Researcher: How does a binder grip a surface where greasy and aromatic side chains lie among both acids and bases? That is the problem at this site on acetone carboxylase from Agrococcus casei, and the binder is a nanobody.

Target sequence, possibly a single domain: MTMLGFGSTPTYPQCSKTACREEAKWVVNWRNPKIHDADRIKQWAACDDHRDELYDFVAARDFPVSITPFGIEVSEI

Starting nanobody: QVQLQESGGGLVQAGGSLRLSCAASRSILDNYDMNWYRQPPGMQRELVATIRYDGTTNYADSVKGRFTISRDRARNTVYLQMNSLKPEDTGVYYCNAFRYDEYTDKPESYWGQGTQVTVSS

A model of the two together, with the target as the first chain:
Amino acid sequence: MTMLGFGSTPTYPQCSKTACREEAKWVVNWRNPKIHDADRIKQWAACDDHRDELYDFVAARDFPVSITPFGIEVSEI
Amino acid sequence: QVQLQESGGGLVQAGGSLRLSCAASRSILDNYDMNWYRQPPGMQRELVATIRYDGTTNYADSVKGRFTISRDRARNTVYLQMNSLKPEDTGVYYCNAFRYDEYTDKPESYWGQGTQVTVSS
């Protein structure tokens, strides 16, 4: 294991959920249509365990949302 | 930290009713959206109902008109009134608290341990 201390960059993308340190496998792409144009996409990185609850929060608001594998660029939603 | 404790599950015949409760360990209902999820036997956990901190509610299509989410902010408790229950409603029901603040850009959530609901035909 590399020495990843305070202020160090992880060797993998991390899930966006507070306190989660798991590797992100997915991206939840979303926008609030009241304040974001179609090309202004917010992204949450998500591990398998947290992907669905992150998606559900946004989907329950009827905001545009999609799930993509990590590393895929999304230009509009 | 927030602890959530569900109660009110049990065995009920189809067509019956149950009321689930979710008590939070501290005052959170003004800042968190509260959700009920369920996990049917052998299936993935699915969102059932949401009450946002502003009081707005949303329901899965499969439960609309039968389930009602509500809250008592003074008791830090959220309820799920389940009427006209069907065998398909069988599962473990989980309470979830979720907050997202664009300033911090960090989603935060907490889960209860779940309560079993079994609907017999």

Modeller: Every structure and binding effect here is inferred by computation, not measured. Numbering runs sequentially along each chain, without an antibody scheme. The template is the best design so far, initially the starting nanobody.

Researcher: Is Y100M/K106S/S109Y, all in CDR3, harmful or helpful to the complex?

Modeller: Very harmful, by prediction. In the template, Tyr100 rests on the target's Trp30, Trp44 and Phe57 and hydrogen-bonds to its Lys42. The binder's Ser109 bonds to target Glu53, while Lys106 only grazes the surface. The edited design has no reliable pose, so the responsible edit is unclear.

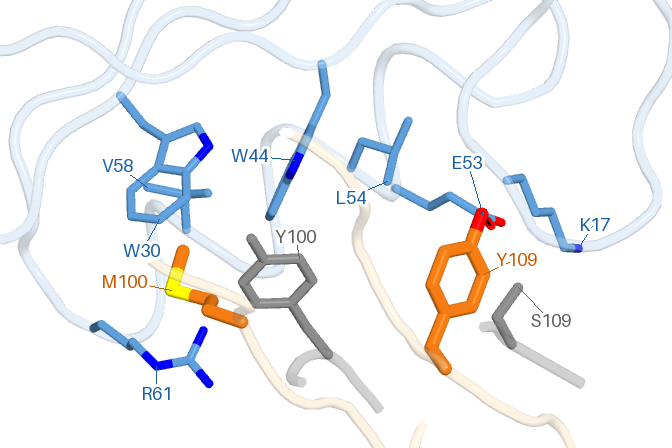
Y100M and S109Y near target Trp30, Trp44 and Glu53, with old side chains gray, new ones orange and target residues blue. Only one of the repeated predictions is pictured each time, with dashes for its possible hydrogen bonds; a bond that most other predictions lack is treated as absent in the text.

Researcher: How does R52I/N96S stack up against the template?

Modeller: Ahead in predicted binding, so it becomes the template. CDR2's Arg52 bonds to the backbone of target Ala60 but puts a positive charge beside target Arg61. Isoleucine nestles against both, plausibly relieving repulsion. In CDR3, Ser96 gives up a marginal touch on target Glu53. Neither edit can take sole credit.

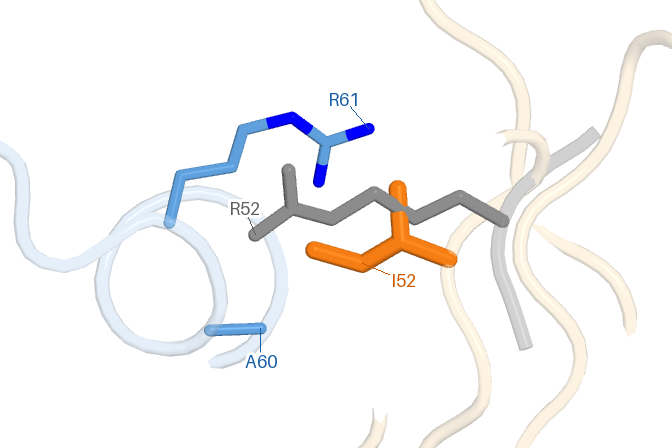
R52I beside target Ala60 and Arg61.

Researcher: Is T50S/S109D worth making?

Modeller: Probably not; binding is predicted to fall steeply, and no dependable pose emerges. CDR2's Thr50 only brushes target Ala60, but the template's Ser109 hydrogen-bonds to target Lys17 and Glu53. An aspartate there might be repelled by that glutamate.

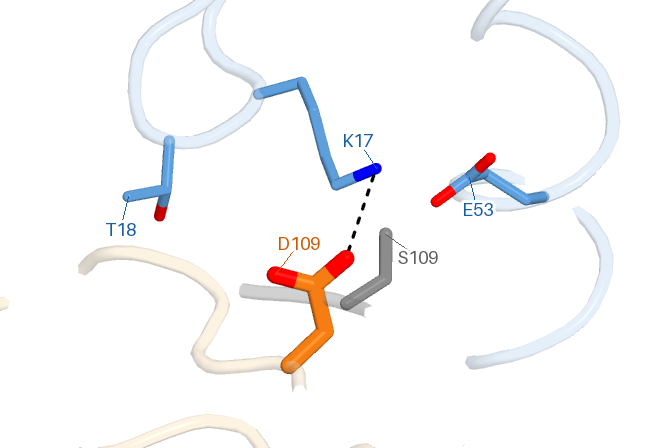
S109D with target Lys17, Thr18 and Glu53.

Researcher: What happens to binding with Y100A/D105H/P107I?

Modeller: It is predicted to deteriorate sharply. Ala100 loses tyrosine's contacts with target Trp30 and Lys42, although the binder's Glu102 now reaches Trp30. His105 drops aspartate's salt bridge to Lys42. Ile107 retains proline's packing and its backbone bonds to target Thr18, so I suspect the other two CDR3 edits.

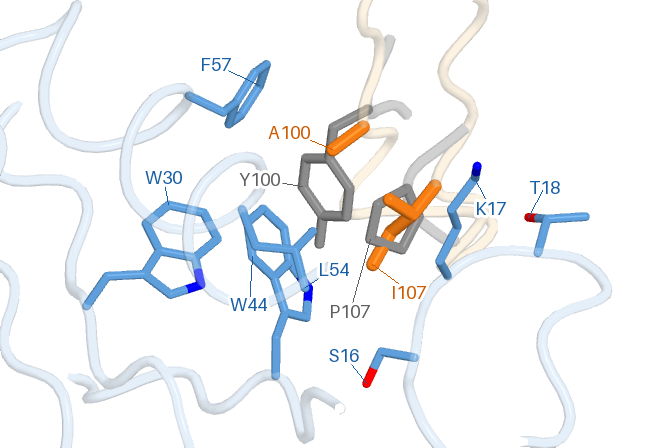
P107I and Y100A with target Thr18, Trp30, Trp44 and Phe57.

Researcher: Rate T50W/P107Q: helps, hurts or neutral?

Modeller: Hurts, in the prediction. Trp50 leans on target Ala60 more than threonine does. Gln107 hydrogen-bonds to target Ser16 and keeps proline's hold on target Thr18, Trp44 and Leu54. Little is visibly lost, so the contacts don't explain the decline.

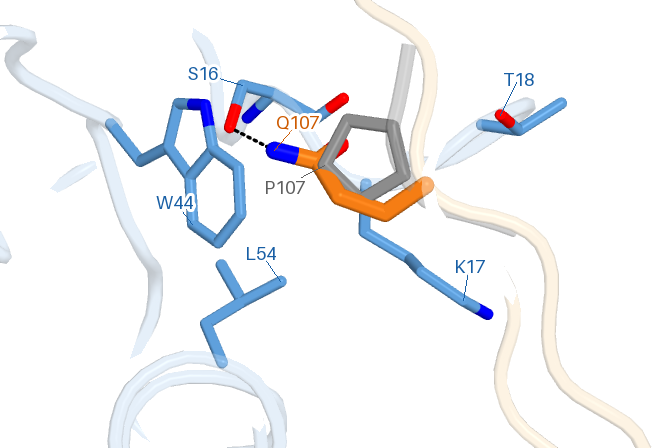
P107Q among target Ser16, Thr18, Trp44 and Leu54.

Researcher: Where does I52R/S109G stand relative to the template?

Modeller: Behind it in computed binding. Arg52 brings positive charge back beside target Arg61 and loses isoleucine's packing on target Ala60. Gly109 reaches target Lys17 through its backbone but has no hydroxyl for target Glu53. Either could be costly.

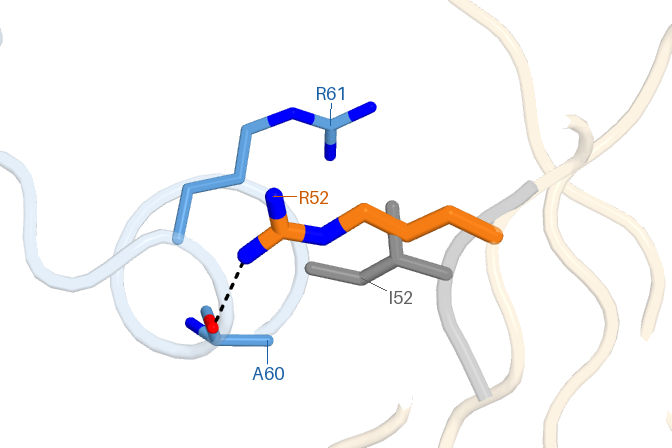
I52R beside target Ala60 and Arg61.

Researcher: Does I52K/F98S/D105W harm or help the complex?

Modeller: The prediction is severe harm, with no trustworthy placement. Lysine would again set a positive charge near target Arg61. Serine removes the CDR3 ring that covers target Glu53, Leu54 and Phe57, and tryptophan cannot replace aspartate's salt bridge to target Lys42. These possible costs can't be separated.

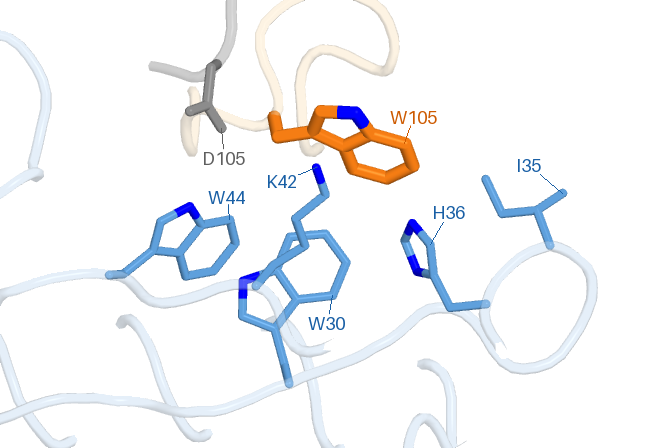
D105W near target Trp30, Lys42 and Trp44.

Researcher: How does D33G/D105A compare with the template?

Modeller: Far behind, as modelled. CDR1's Asp33 pairs with target Arg61 and lies against target Phe57, whereas glycine scarcely reaches Arg61. Ala105 forfeits the bridge to target Lys42, and the binder's Tyr100 loses its bond there too. Removing the acids that face these bases probably explains the drop.

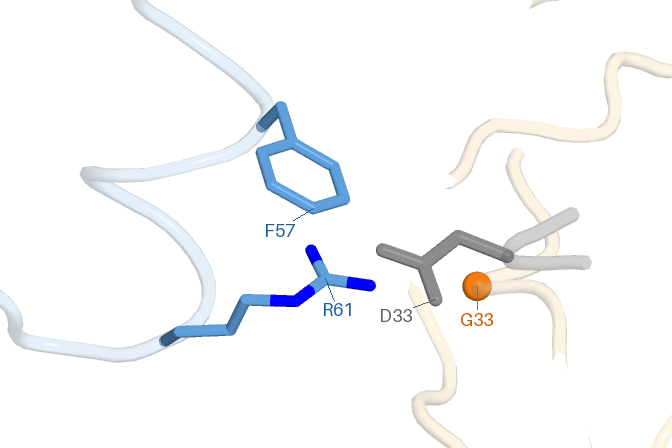
D33G with target Phe57 and Arg61.

Researcher: Would F98V/P107Q be worthwhile?

Modeller: Not for binding; little change is expected, and the template stays. Of phenylalanine's partners, the smaller Val98 keeps only target Phe57. Gln107 leaves target Trp44 but bonds to target Ser16 and Lys17, and the binder's Asp105 picks up Trp44. Its Tyr100 and Ser109 lose target Trp30 and Glu53, respectively. Gains and losses across CDR3 may cancel.

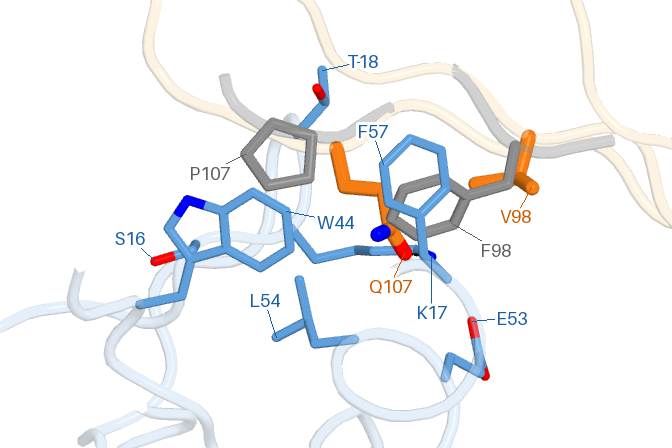
P107Q and F98V with target Ser16, Lys17, Leu54 and Phe57.

Researcher: What does N58K/E108T do to binding?

Modeller: It improves in the prediction, and both edits enter the template. CDR2's Lys58 keeps asparagine's packing on target Ala60 and adds a salt bridge to target Asp62. In CDR3, Thr108 hydrogen-bonds to target Thr18, which glutamate hardly meets. Each finds a suitable polar partner, so either or both may contribute.

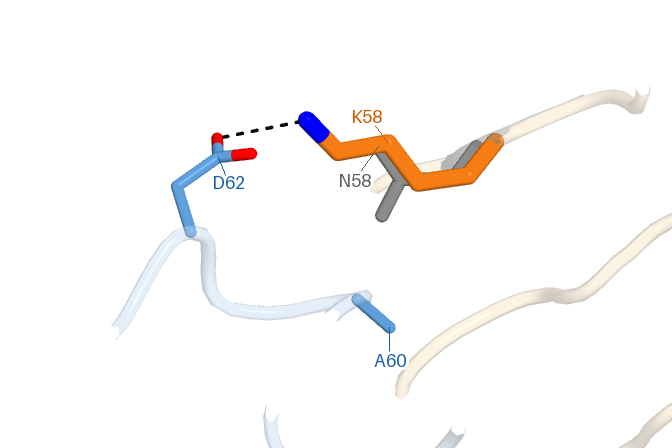
N58K with target Ala60 and Asp62.

Researcher: Your rating for K106L/S109V?

Modeller: It is predicted to hurt badly. Leu106, like lysine, only skims the target. Val109 still touches target Lys17 but, lacking a hydroxyl, loses serine's bonds to Lys17 and target Glu53, a likely cost. The binder's Ile52 and Phe98 also slip off target Ala60 and Glu53, respectively.

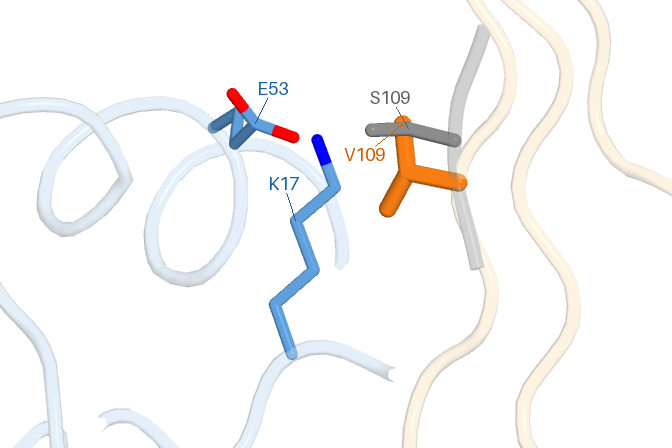
S109V with target Lys17 and Glu53.

Researcher: Where would you place K58R/F98Y against the template?

Modeller: Far behind in predicted binding. Arg58 preserves the bridge to target Asp62 and adds a bond to target Ala60's backbone. Tyr98 bonds to target Glu53 but leaves target Leu54, while the binder's Ser109 and framework Trp111 lose Glu53. The added hydroxyl may win that glutamate at its neighbours' expense.

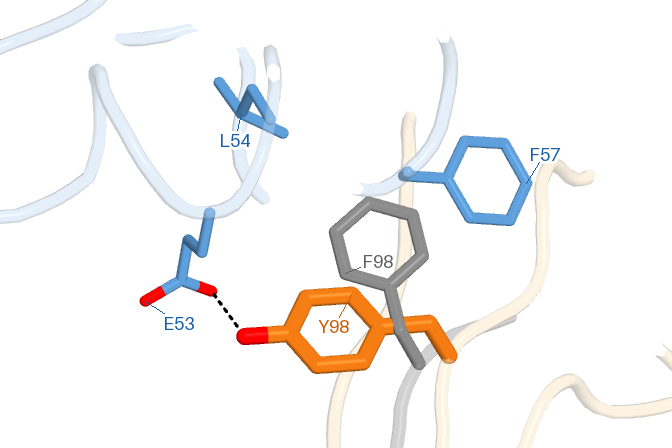
F98Y with target Glu53, Leu54 and Phe57.

Researcher: Is Y53S/S96N/Y100R harmful or helpful?

Modeller: Neither; it is computed as roughly neutral and isn't kept. CDR2's position 53 stays at the fringe of target Arg61. Asn96 gains a bond to target Glu53, and Arg100 covers target Trp30, Trp44 and Phe57 as tyrosine does. The binder's Asp105 and Lys106 add bonds to target Trp44 and Ser16. The contacts don't explain why this brings no gain.

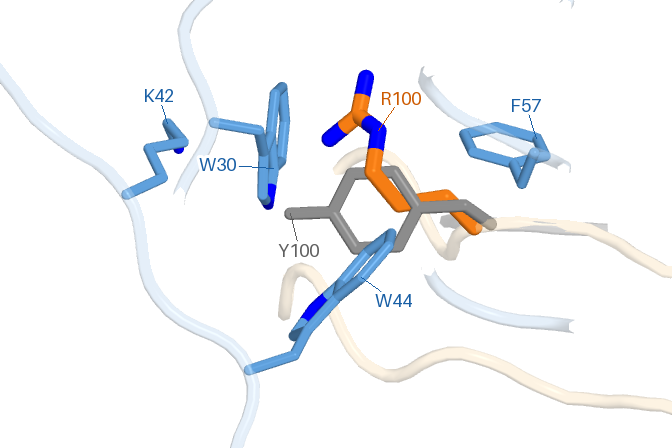
Y100R with target Trp30, Lys42, Trp44 and Phe57.

Researcher: How does I52Y/Y100L measure up?

Modeller: Far behind the template by prediction, without a credible pose. A bulky ring replaces the isoleucine against target Ala60 and Arg61, and leucine replaces the ring against the target's aromatic cluster. Either might fit poorly.

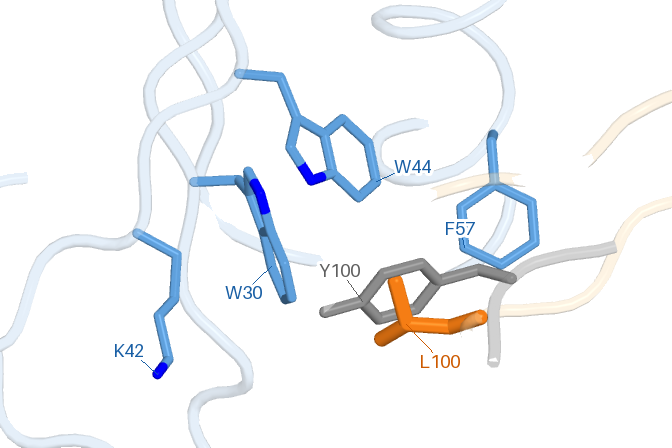
Y100L near target Trp30, Trp44 and Phe57.

Researcher: Is Y53T/F98H worth it?

Modeller: Not for binding, which is expected to stay about level, so it is left out. Thr53, like tyrosine, just grazes target Arg61. His98 keeps a ring against target Glu53 and Phe57, perhaps enough to substitute, though it misses target Leu54. The binder's Ile52 also loses its packing, without evident penalty.

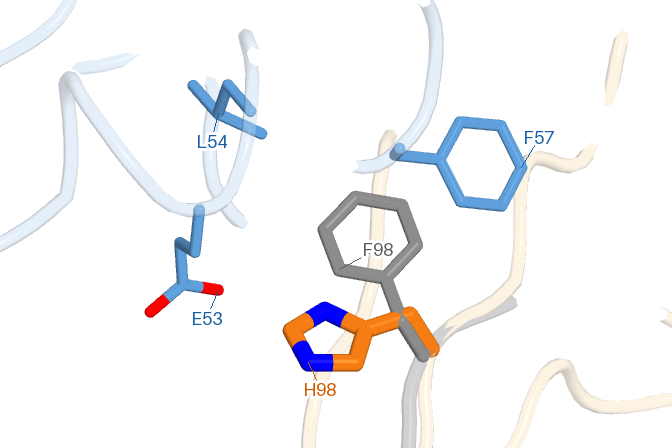
F98H with target Glu53, Leu54 and Phe57.

Researcher: What happens when the binder carries T57L/S96N/Y100R?

Modeller: Predicted binding improves, making this the template. Asn96 again bonds to target Glu53, and Arg100 lies on the aromatic cluster, where its flat, charged end could favor the rings. The binder's Asp105 bonds to target Trp44, and its Lys106 engages target Ser16 and Thr18. CDR2's position 57 makes no lasting contact as threonine or leucine. The same CDR3 edits were neutral alongside Y53S, so the accompanying edit seems to matter, for reasons the contacts don't show.

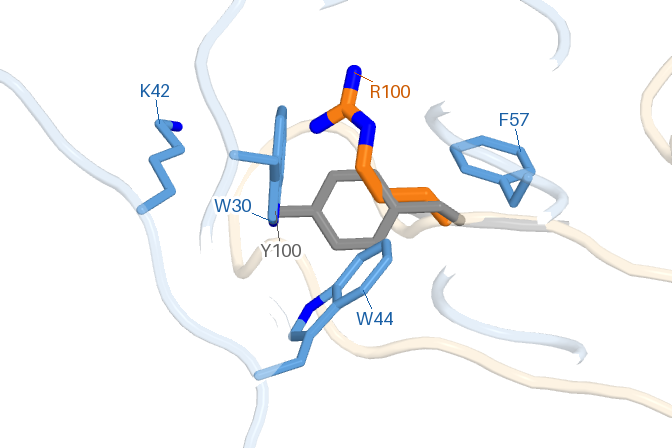
Y100R with target Trp30, Lys42, Trp44 and Phe57.

Researcher: Does I52L/R100L help, hurt or do neither?

Modeller: It hurts, according to the model. Leu52 keeps target Arg61 but loses target Ala60, suggesting that isoleucine's shape matters. Leu100 touches the same rings as arginine but lacks its charge, and the binder's Lys106 loses its bond to target Ser16.

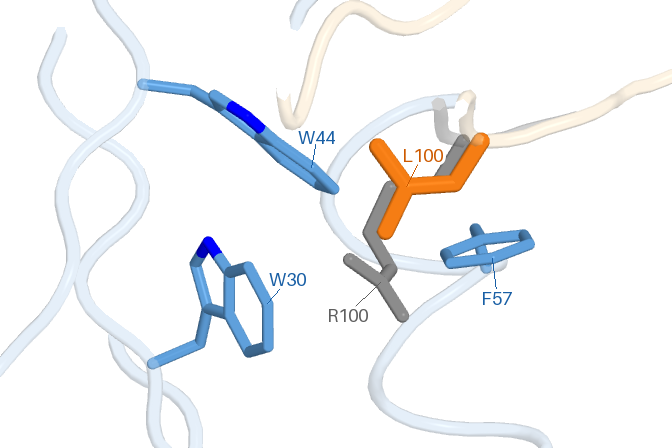
R100L with target Trp30, Trp44 and Phe57.

Researcher: Where does T50Y/N96Y/R100L stand?

Modeller: Far behind the template in the prediction, with no reliable pose. Tyrosines replace small binder residues beside target Ala60 and Glu53, and might crowd the interface. Leu100 allowed a pose in the previous design, so it is unlikely to be the whole cause.

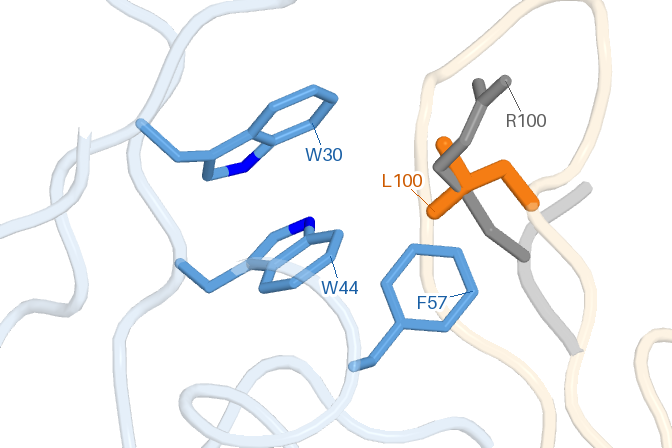
R100L near target Trp30, Trp44 and Phe57.

Researcher: Is T50I/F98V harmful or helpful?

Modeller: Harmful, as computed. Ile50 makes fuller contact with target Ala60, but Val98 again abandons target Glu53 and Leu54, and the binder's Ser109 loses target Lys17. Valine was tolerated alongside P107Q, so any cost it carries seems to depend on context.

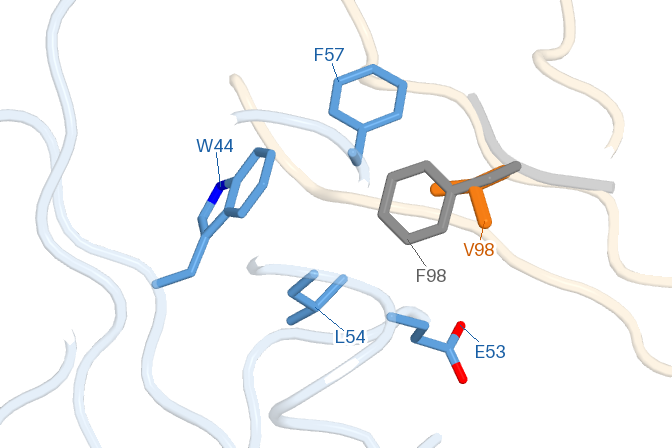
F98V with target Glu53, Leu54 and Phe57.

Researcher: Which design is best overall?

Modeller: The one carrying R52I/T57L/N58K/Y100R/E108T, with position 96 back at asparagine. Its modelled interface is confident, and its predicted binding is far better than the start's.

Final sequence: QVQLQESGGGLVQAGGSLRLSCAASRSILDNYDMNWYRQPPGMQRELVATIIYDGTLKYADSVKGRFTISRDRARNTVYLQMNSLKPEDTGVYYCNAFRRDEYTDKPTSYWGQGTQVTVSS

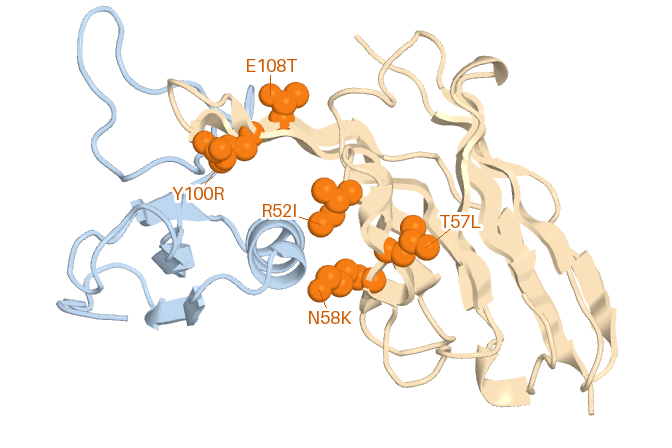
The whole final complex, target pale blue and binder pale orange, with side chains that differ from the start as orange spheres.

Researcher: What does this target want from a binder?

Modeller: The predictions favor broad CDR3 packing bordered by matched charges. The binder needs a long or flat side chain at 100, arginine or tyrosine, on target Trp30, Trp44 and Phe57. Phe98 suits the neighbouring helix, with histidine apparently tolerated, and Pro107 packs nearby while its backbone bonds to target Thr18.

Around these, they favor binder Asp33 opposite target Arg61, Asp105 opposite target Lys42, Lys58 opposite target Asp62, and uncharged Ile52 against target Ala60 and Arg61. Small polar binder residues supply hydrogen bonds: Asn96 and Ser109 to target Glu53, and Thr108 to target Thr18. Framework Tyr37 and Leu47 meet target Asp56, and Trp111 meets Glu53, though no edit tests them.

The predictions argue against positive charge at binder position 52, removing the acids at 33 and 105, replacing Ser109 or Thr50, and tyrosine at 98. Because every design combines edits, these preferences remain inferences.